# An antibody Fv against the sulfur carrier protein ThiS

This site on ThiS, a sulfur carrier protein from Gemmatimonadota, posed a mixed chemical problem. Valines and a phenylalanine lay among charged side chains, next to a glycine tail that offered little but backbone. A binder had to cover the nonpolar surface without stranding the polar groups around it.

Target sequence: MSGDKAQDPGTGVEERGDGTGDGDGNEVLLRVNGQDRRIPAGTTVAGLLASLELVPGMVVVERNREIVDRSRYVEVELEPGDVLELVHFVGGG

Starting Fv: VH: DVQLQQSGAELVRPGASVKLSCKASGYTSAILIIHWVKQTPVHGLEWIGAILVALGENAYSQKFKGKATKTADKSSSTAYMELRSLTSEDSAVYYCTIPLLGTNYLAYWGQGTLVTVSS VL: DIVMTQSPKSMSMSVGERVTLSCKASENIGNKLSWYQQKPEQSPKLLIYGASNRYTGVPDRFTGSGSATDFTLTLSSVQAEDLADYYCGQGSGSLHTFGAGTKLELK

Co-folded model of the target and the binder:
């Protein structure tokens, strides 16, 4: 399905023209720390962390067996079927 | 079956430096955090620090800042710890250890490396 | 830093006796406590995590309990192979501290 979308170049998420979002077509299913989780399509790693009330500087993210660099949390969009491990680790010194 | 293989015993003189290694095998997560722990009869177990191998990010106990420097080689899943300006206080067994994924419970331990600093 | 205080410092026991070891944290750590066993000439081994969960392969005679600041490790019936040093530890914010240990000796 393609829905009725108002498109804006430079955005990854489209809104329906009637002002409401519907159904599973607007969500992606992830596996986070071994548990299923649904989030809106277009959500970034940073958005996932915010939805879980996690501080990005305190969490290391593995996506599909690769580390996501902390500088890329705001740009990496999550895709259906992504497997994530979120681990608390504060580098410092 | 996660295993940690540490480098062999070191006999070194005061003022020198030593570089210890810890190679992880059987660990499948990209989030490999290797901790270092010092053990002496006087002080028991003392945490030195940890390193996230993939990114080289370090955490240090304040006591060991300036004494210990940790590095890692992602391609070989190996962590290194260099101890500088050695004194008799640095004579100890040094362990590397890995927590259960997602926790700080230290589940996997290397065999330990004995460092003896003698004049 | 969170100070972990263990008691007693050492004890001598006969096979079959019940043993209780204490560990107190200087501030509330919830249930984020581990117990470690170290036999002579060996590396530490994780016994208990999360205050009360036995790690893989740990006999059920080992029981961890407590929360917040007061924790105990109980051996219901000490065996000869339990001769070891026992340490508690915590790892808040990736910063670890350990108790000074309890030495368990068999008579």
């Amino acid at each position: 399905m393609s829905g009725d979308k108002a498109q804006d170049p430079g955005t990854g998420v489209e809104e329906r023209g009637d002002g409401t979002g519907d159904g599973d077509g607007n969500e992606v299913l992830l596996r986070v720390n071994g548990q299923d989780r649904r989030i809106p399509a277009g959500t970034t790693v940073a958005g996932l962390l915010a939805s879980l009330e996690l501080v990005p500087g305190m969490v290391v993210v593995e996506r599909n067996r690769e580390i996501v660099d902390r500088s890329r949390y705001v740009e990496v969009e999550l895709e259906p079927g992504d497997v994530l491990e979120l681990v608390h680790f504060v580098g410092g010194g | 079956d996660v295993q940690l293989q540490q480098s062999g015993a070191e006999l070194v003189r005061p003022g020198a430096s030593v570089k210890l290694s810890c190679k992880a095998s059987g660990y499948t997560s990209a989030i490999l955090i290797i901790h270092w722990v010092k053990q002496t009869p006087v002080h028991g177990l003392e945490w030195i620090g940890a390193i996230l191998v993939a990114l080289g990010e370090n955490a240090y106990s304040q006591k060991f800042k300036g004494k210990a420097t940790k590095t890692a080689d992602k391609s070989s899943s190996t962590a290194y710890m260099e101890l500088r300006s050695l004194t008799s206080e640095d004579s100890a067994v040094y362990y590397c250890t890995i927590p259960l994924l997602g926790t700080n419970y230290l589940a996997y331990w290397g065999q330990g490396t004995l460092v003896t600093v003698s004049s | 830093d969170i100070v972990m205080t263990q008691s007693p410092k050492s004890m001598s026991m006969s096979v079959g006796e019940r043993v209780t070891l204490s560990c107190k944290a200087s501030e509330n750590i919830g249930n984020k406590l581990s117990w470690y066993q170290q036999k002579p000439e060996q590396s530490p081994k994780l016994l208990i995590y999360g205050a009360s969960n036995r790690y893989t392969g740990v006999p059920d005679r080992f029981t961890g309990s407590g929360s917040a600041t007061d924790f105990t490790l109980t051996l219901s019936s000490v065996q000869a192979e339990d001769l070891a040093d026992y340490y508690c530890g915590q790892g808040s914010g990736s910063l670890h501290t350990f108790g000074a240990g309890t030495k368990l000796e068999l008579k």

All structures and outcomes here came from a structure prediction model, and real binding may differ. Binder residues carry the prefix H: (heavy chain) or L: (light chain), and unprefixed residues belong to the target. Numbering runs sequentially along each chain and follows no antibody scheme. Each round was compared with the parent, the best design up to that point.

## The heavy-chain loops over the strands and Phe89

Round 1 changed H:alanine 50 to tryptophan and H:glutamate 57 to tyrosine, and the binder was predicted to engage ThiS less tightly than the parent. H:Ala50 had grazed Phe89, and H:Glu57 had formed a salt bridge with Arg70. The variant could not be placed with confidence. Two aromatic rings may have crowded CDR-H2, but their effects were not separated.

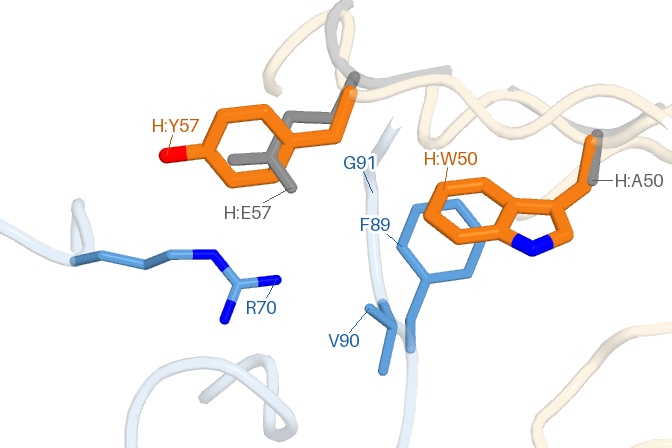
H:alanine 50 to tryptophan and H:glutamate 57 to tyrosine near Arg70 and Phe89, with old side chains gray, new ones orange and target residues blue. Only one of the repeated predictions is pictured each time, with dashes for its possible hydrogen bonds; the description keeps to bonds found in a majority of the models.

Round 2 changed H:glycine 56 to aspartate, and this binder performed much like the parent in the prediction. Neither residue held a steady contact with ThiS, so the carboxylate apparently had little to gain or disturb. The parent was retained.

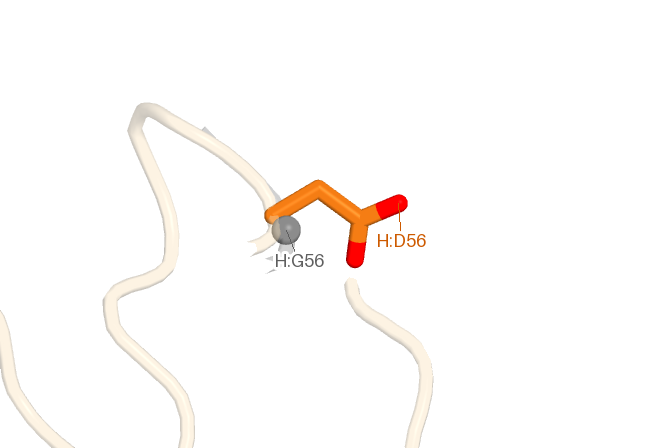
H:glycine 56 to aspartate, with no target residue close enough to be drawn.

In round 3, with H:alanine 30 to lysine and H:isoleucine 31 to leucine, recognition was expected to deteriorate. H:Ala30 had hydrogen-bonded through its backbone to Glu62 and rested against Glu62, Glu66 and Ile67. H:Ile31 had covered Val60, Glu62, Glu85 and Val87. No reliable complex emerged, even with acidic neighbors on offer for the lysine. Either substitution could have spoiled the close fit of CDR-H1.

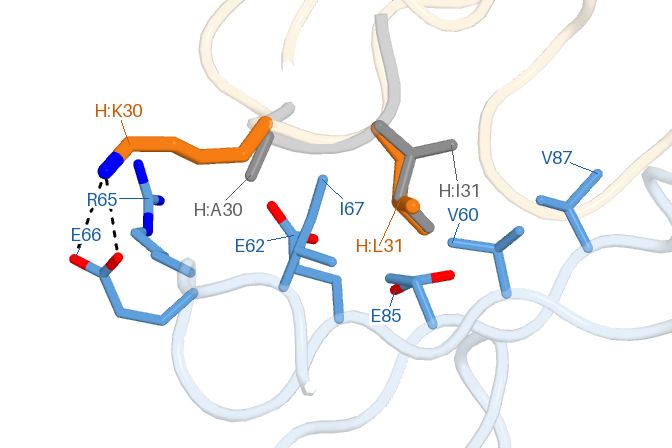
H:alanine 30 to lysine and H:isoleucine 31 to leucine beside Val60, Glu62, Glu66 and Val87.

Round 4 took H:glutamate 57 to arginine, with no clear consequence for predicted complex formation. The salt bridge gave way to a like charge near Arg70, but the arginine also lay against Phe89. The pose shifted, bringing H:Ala50 and H:Ala59 onto Phe89 while H:Ala30, H:Ile31 and H:Leu55 lost their packing with Glu62, Glu85 and Ile67, respectively. Gains and losses seemed to cancel, and the parent stayed.

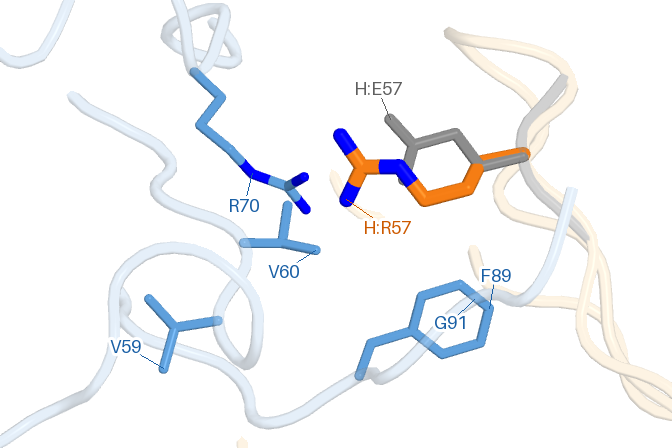
H:glutamate 57 to arginine near Val60, Arg70 and Phe89.

When round 5 introduced H:isoleucine 31 to threonine, the modelled complex was weaker. The packing across Val60, Val87 and the two glutamates gave way to an uncertain pose. Threonine kept the beta branch but was shorter and more polar, which suggested that this patch needed hydrocarbon bulk.

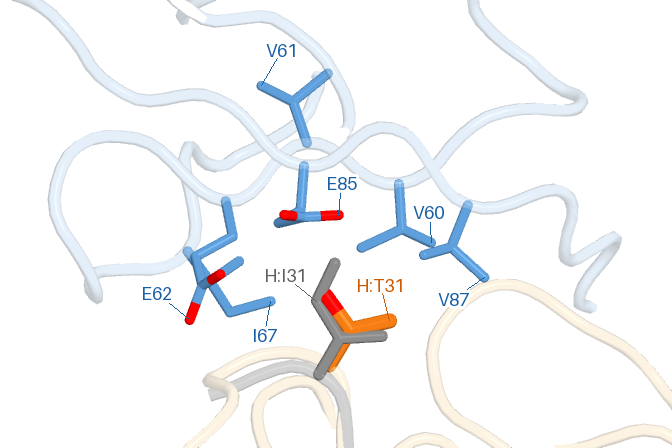
H:isoleucine 31 to threonine among Val60, Glu62, Glu85 and Val87.

Round 6 changed H:isoleucine 33 to glutamate, and the binder was computed to hold ThiS less tightly than the parent. H:Ile33 had leaned on Phe89, whereas the variant found no dependable placement. Burying a carboxylate against that ring probably cost hydration without supplying a polar partner.

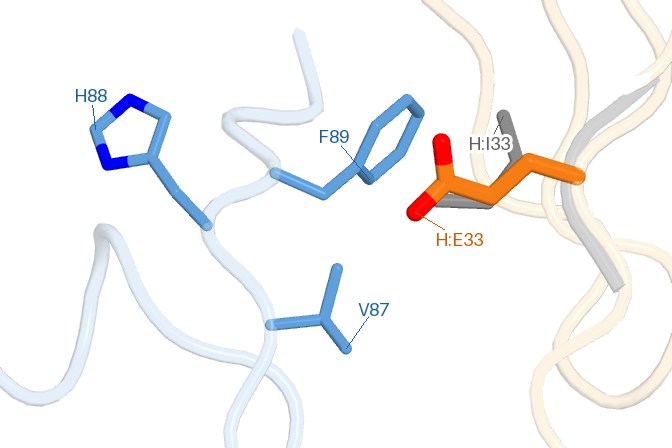
H:isoleucine 33 to glutamate beside Val87, His88 and Phe89.

## The glycine tail and the glutamates

Round 7 combined H:asparagine 58 to leucine with H:glycine 102 to serine, and this binder was predicted to outperform the parent by a wide margin. H:Leu58 kept the backbone-to-backbone hydrogen bond with Gly92. Where H:Gly102 had only brushed Val87, the serine hydrogen-bonded to Glu85, a natural partner for a small hydroxyl donor. Elsewhere H:Ile31 reached Val61, H:Ala59 met Phe89 and H:Tyr60 met Gly92, while H:Lys65 left Gly93. The credit could not be divided between the substitutions, and both passed into the new parent.

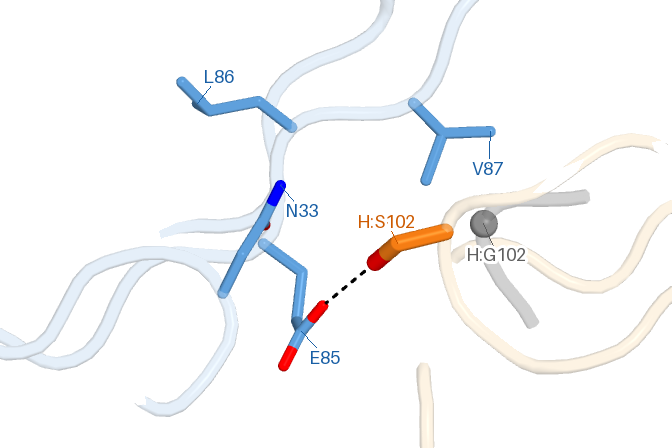
H:glycine 102 to serine near Asn33, Glu85 and Val87.

In round 8, with H:serine 29 to phenylalanine and H:isoleucine 31 to leucine, predicted recognition deteriorated sharply. H:Ser29 had hydrogen-bonded to Glu62, which a phenyl ring could not do, and H:Ile31 had spanned Val60, Val61, Glu62, Ile67 and Val87. The model gave no trustworthy arrangement for the pair. Leucine had again been tested in company, so its own cost remained unknown.

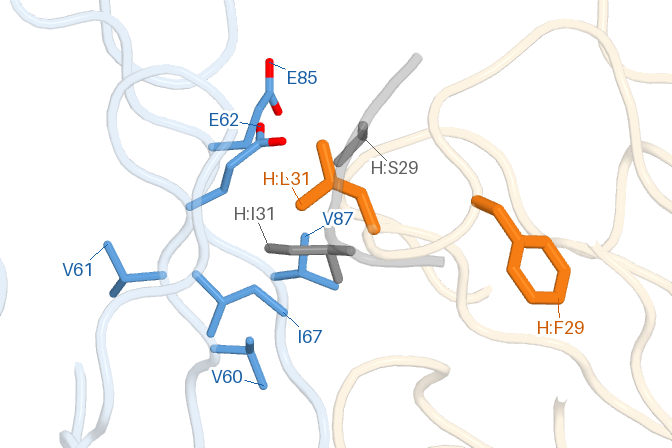
H:serine 29 to phenylalanine and H:isoleucine 31 to leucine near Val60, Glu62, Ile67 and Val87.

## Around His88, Phe89 and Val90

Round 9 took H:alanine 59 to glycine, and the computed consequence for complex formation was a large loss. The alanine methyl had touched Phe89, and without it the pose became uncertain. Glycine probably both removed a nonpolar contact and loosened the backbone next to the hydrogen bond with Gly92.

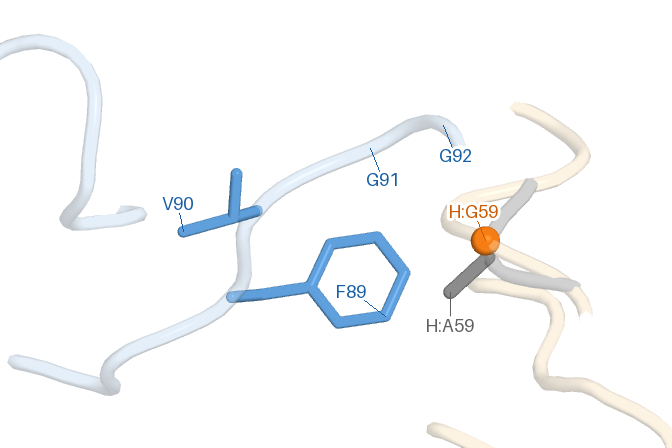
H:alanine 59 to glycine beside Phe89, Val90 and Gly92.

When round 10 introduced H:alanine 59 to tyrosine and L:serine 94 to methionine, the predicted complex was much weaker. No convincing pose replaced the H:Ala59 contact with Phe89 or the hydrogen bond from L:Ser94 to the Val90 backbone. Tyrosine may have overfilled a methyl-sized space, and methionine lacked the hydroxyl. Either could have been responsible.

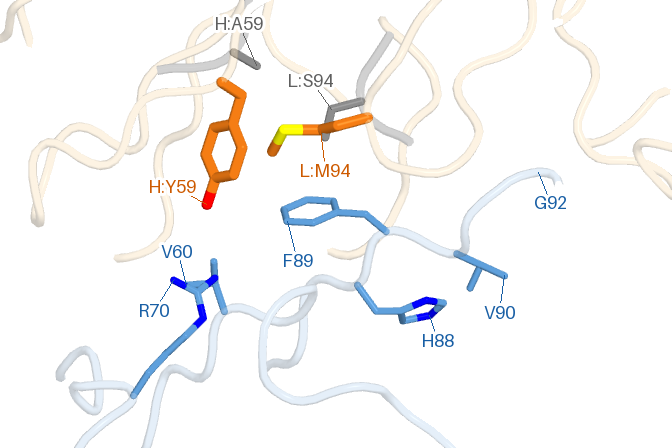
H:alanine 59 to tyrosine and L:serine 94 to methionine near His88, Phe89 and Val90.

Round 11 changed L:serine 92 to aspartate, and the binder was expected to engage ThiS more tightly than the parent. The serine had made no lasting contact, but L:Asp92 settled against His88 and hydrogen-bonded to it through its own backbone. H:Asn104 gained a hydrogen bond to the His88 backbone and L:Ser94 packed against Val90, while H:Leu101 left Glu85. A short acidic side chain plausibly suited the neighboring imidazole, although no salt bridge was seen. This variant became the parent.

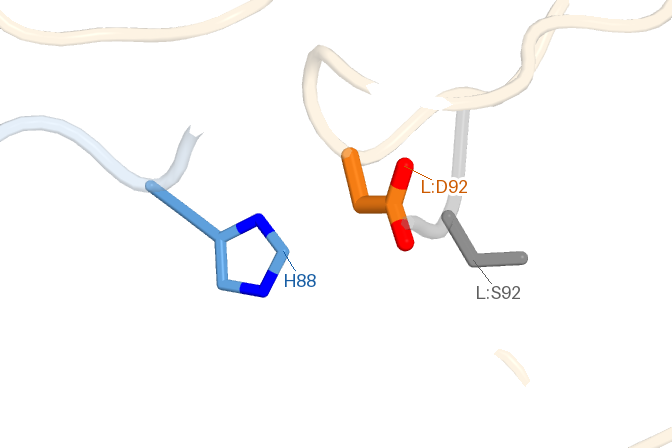
L:serine 92 to aspartate beside His88.

Round 12 changed L:aspartate 92 to glutamine, and this binder underperformed the parent in the model. The position lost hold of His88 and the pose moved, undoing the H:Asn104 hydrogen bond and the packing of L:Ser94 with Val90 and H:Ile31 with Glu85. New contacts of H:Leu101 with Glu85 and L:Ser94 with Phe89 did not compensate. Since neither serine nor glutamine held His88, aspartate's charge or shape seemed to matter more than polarity alone.

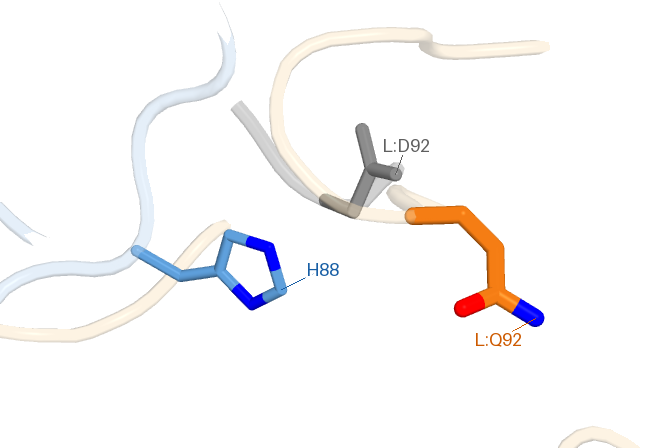
L:aspartate 92 to glutamine beside His88.

In round 13, with H:isoleucine 33 to tyrosine and H:leucine 52 to valine, recognition was predicted to deteriorate greatly. Both original residues had pressed on Phe89, and H:Leu52 had also covered Val60. The variant could not be reliably positioned. Enlarging one side chain while shortening the other may have distorted the cradle around the ring, though neither substitution was tested alone.

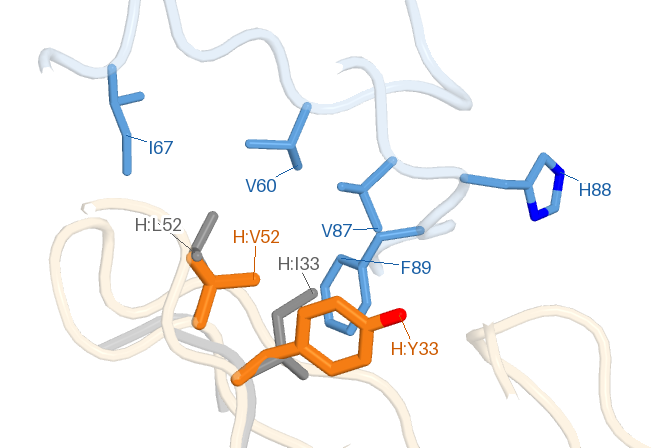
H:isoleucine 33 to tyrosine and H:leucine 52 to valine around Val60 and Phe89.

## CDR-H1 and CDR-H2, from Arg65 to Arg70

Round 14 took H:threonine 28 to lysine, which made little difference to predicted complex formation. H:Thr28 had hydrogen-bonded through its backbone to Arg65, whereas the lysine only skimmed that residue in a shifted pose. The bond therefore seemed dispensable, and the parent was kept.

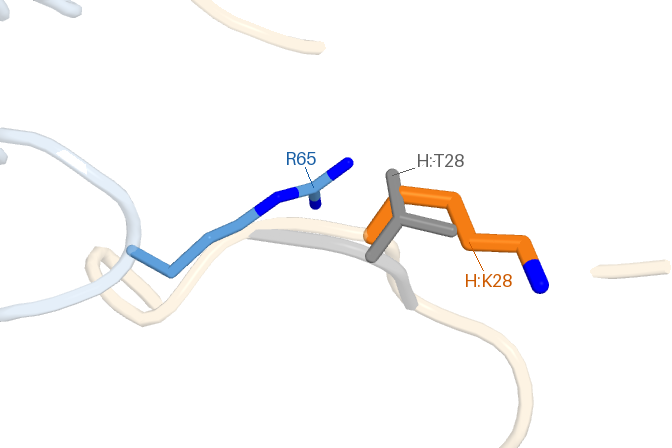
H:threonine 28 to lysine near Arg65.

When round 15 introduced H:isoleucine 31 to proline, the computed complex was far weaker. The isoleucine had reached Val60, Val61, Glu62, Ile67, Glu85 and Val87, and the proline variant had no well-defined pose. Like threonine, proline probably covered too little of the patch, and its ring may also have bent the loop.

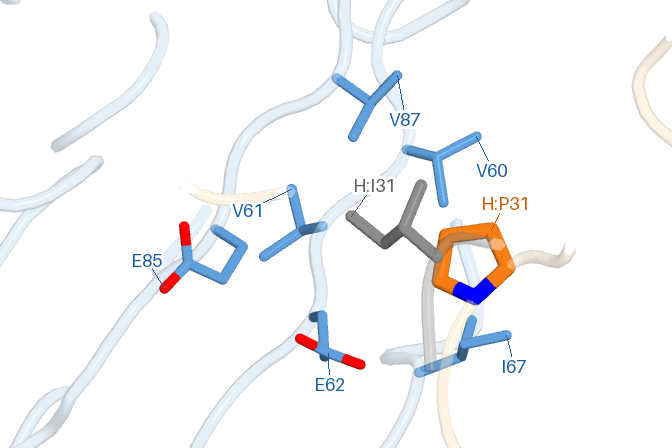
H:isoleucine 31 to proline among Val60, Val61, Glu62 and Val87.

Round 16 changed H:glutamate 57 to valine, and the binder was predicted to engage ThiS more tightly than the parent. It traded the Arg70 salt bridge for packing against Phe89. Arginine had reached the same ring in an earlier parent but placed a like charge near Arg70, and tyrosine had been tried only alongside H:Trp50. A compact, neutral side chain apparently gained the contact without repulsion or crowding, and valine was carried forward.

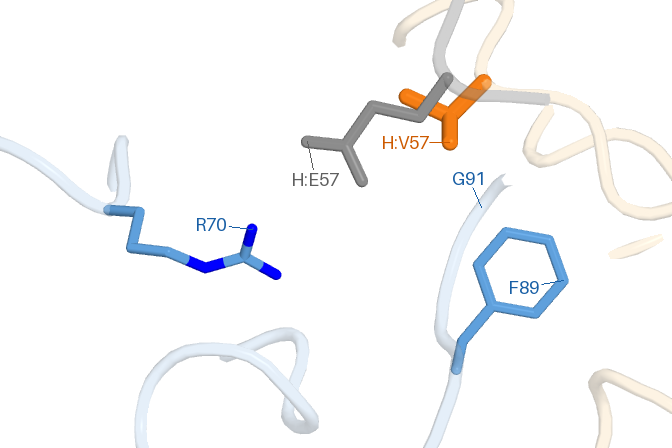
H:glutamate 57 to valine near Arg70, Phe89 and Gly91.

## The assembled interface

The round 16 design was the best overall, with a confidently modelled interface and predicted binding far better than at the start. It carried H:Val57, H:Leu58, H:Ser102 and L:Asp92.

Final Fv: VH: DVQLQQSGAELVRPGASVKLSCKASGYTSAILIIHWVKQTPVHGLEWIGAILVALGVLAYSQKFKGKATKTADKSSSTAYMELRSLTSEDSAVYYCTIPLLSTNYLAYWGQGTLVTVSS VL: DIVMTQSPKSMSMSVGERVTLSCKASENIGNKLSWYQQKPEQSPKLLIYGASNRYTGVPDRFTGSGSATDFTLTLSSVQAEDLADYYCGQGDGSLHTFGAGTKLELK

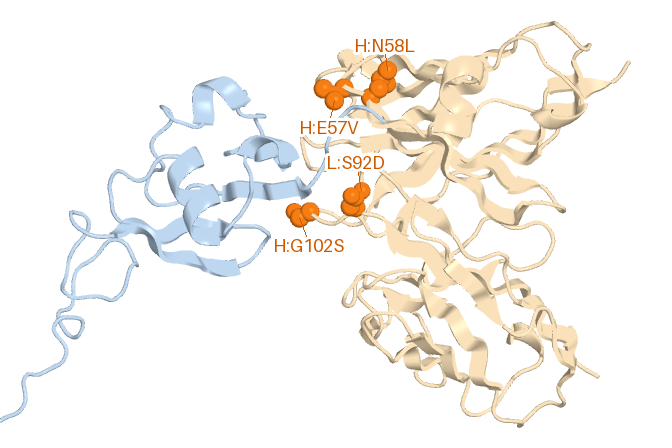
The whole final complex, with ThiS pale blue, the binder pale orange and side chains that differ from the start as orange spheres.

The predictions favored two closely fitted aliphatic contacts. H:Ile31 covered the strand surface around Val60 and Val87, while H:Ile33, H:Leu52, H:Val57 and the small H:Ala59 surrounded Phe89. Around these, they favored short polar side chains: H:Ser29 at Glu62, H:Ser102 at Glu85, L:Asp92 and H:Asn104 at His88, and L:Ser94 at the Val90 backbone. The glycine tail was held at Gly92 by the backbones of H:Leu58 and H:Tyr60.

They disfavored threonine or proline at H:31, glutamate at H:33, glycine at H:59 and glutamine at L:92. Every variant that added an aromatic ring also fared worse, though each carried a second substitution. H:28 and H:56 tolerated the charges tried there, and at H:57 the predictions favored a small nonpolar contact with Phe89 over the salt bridge to Arg70.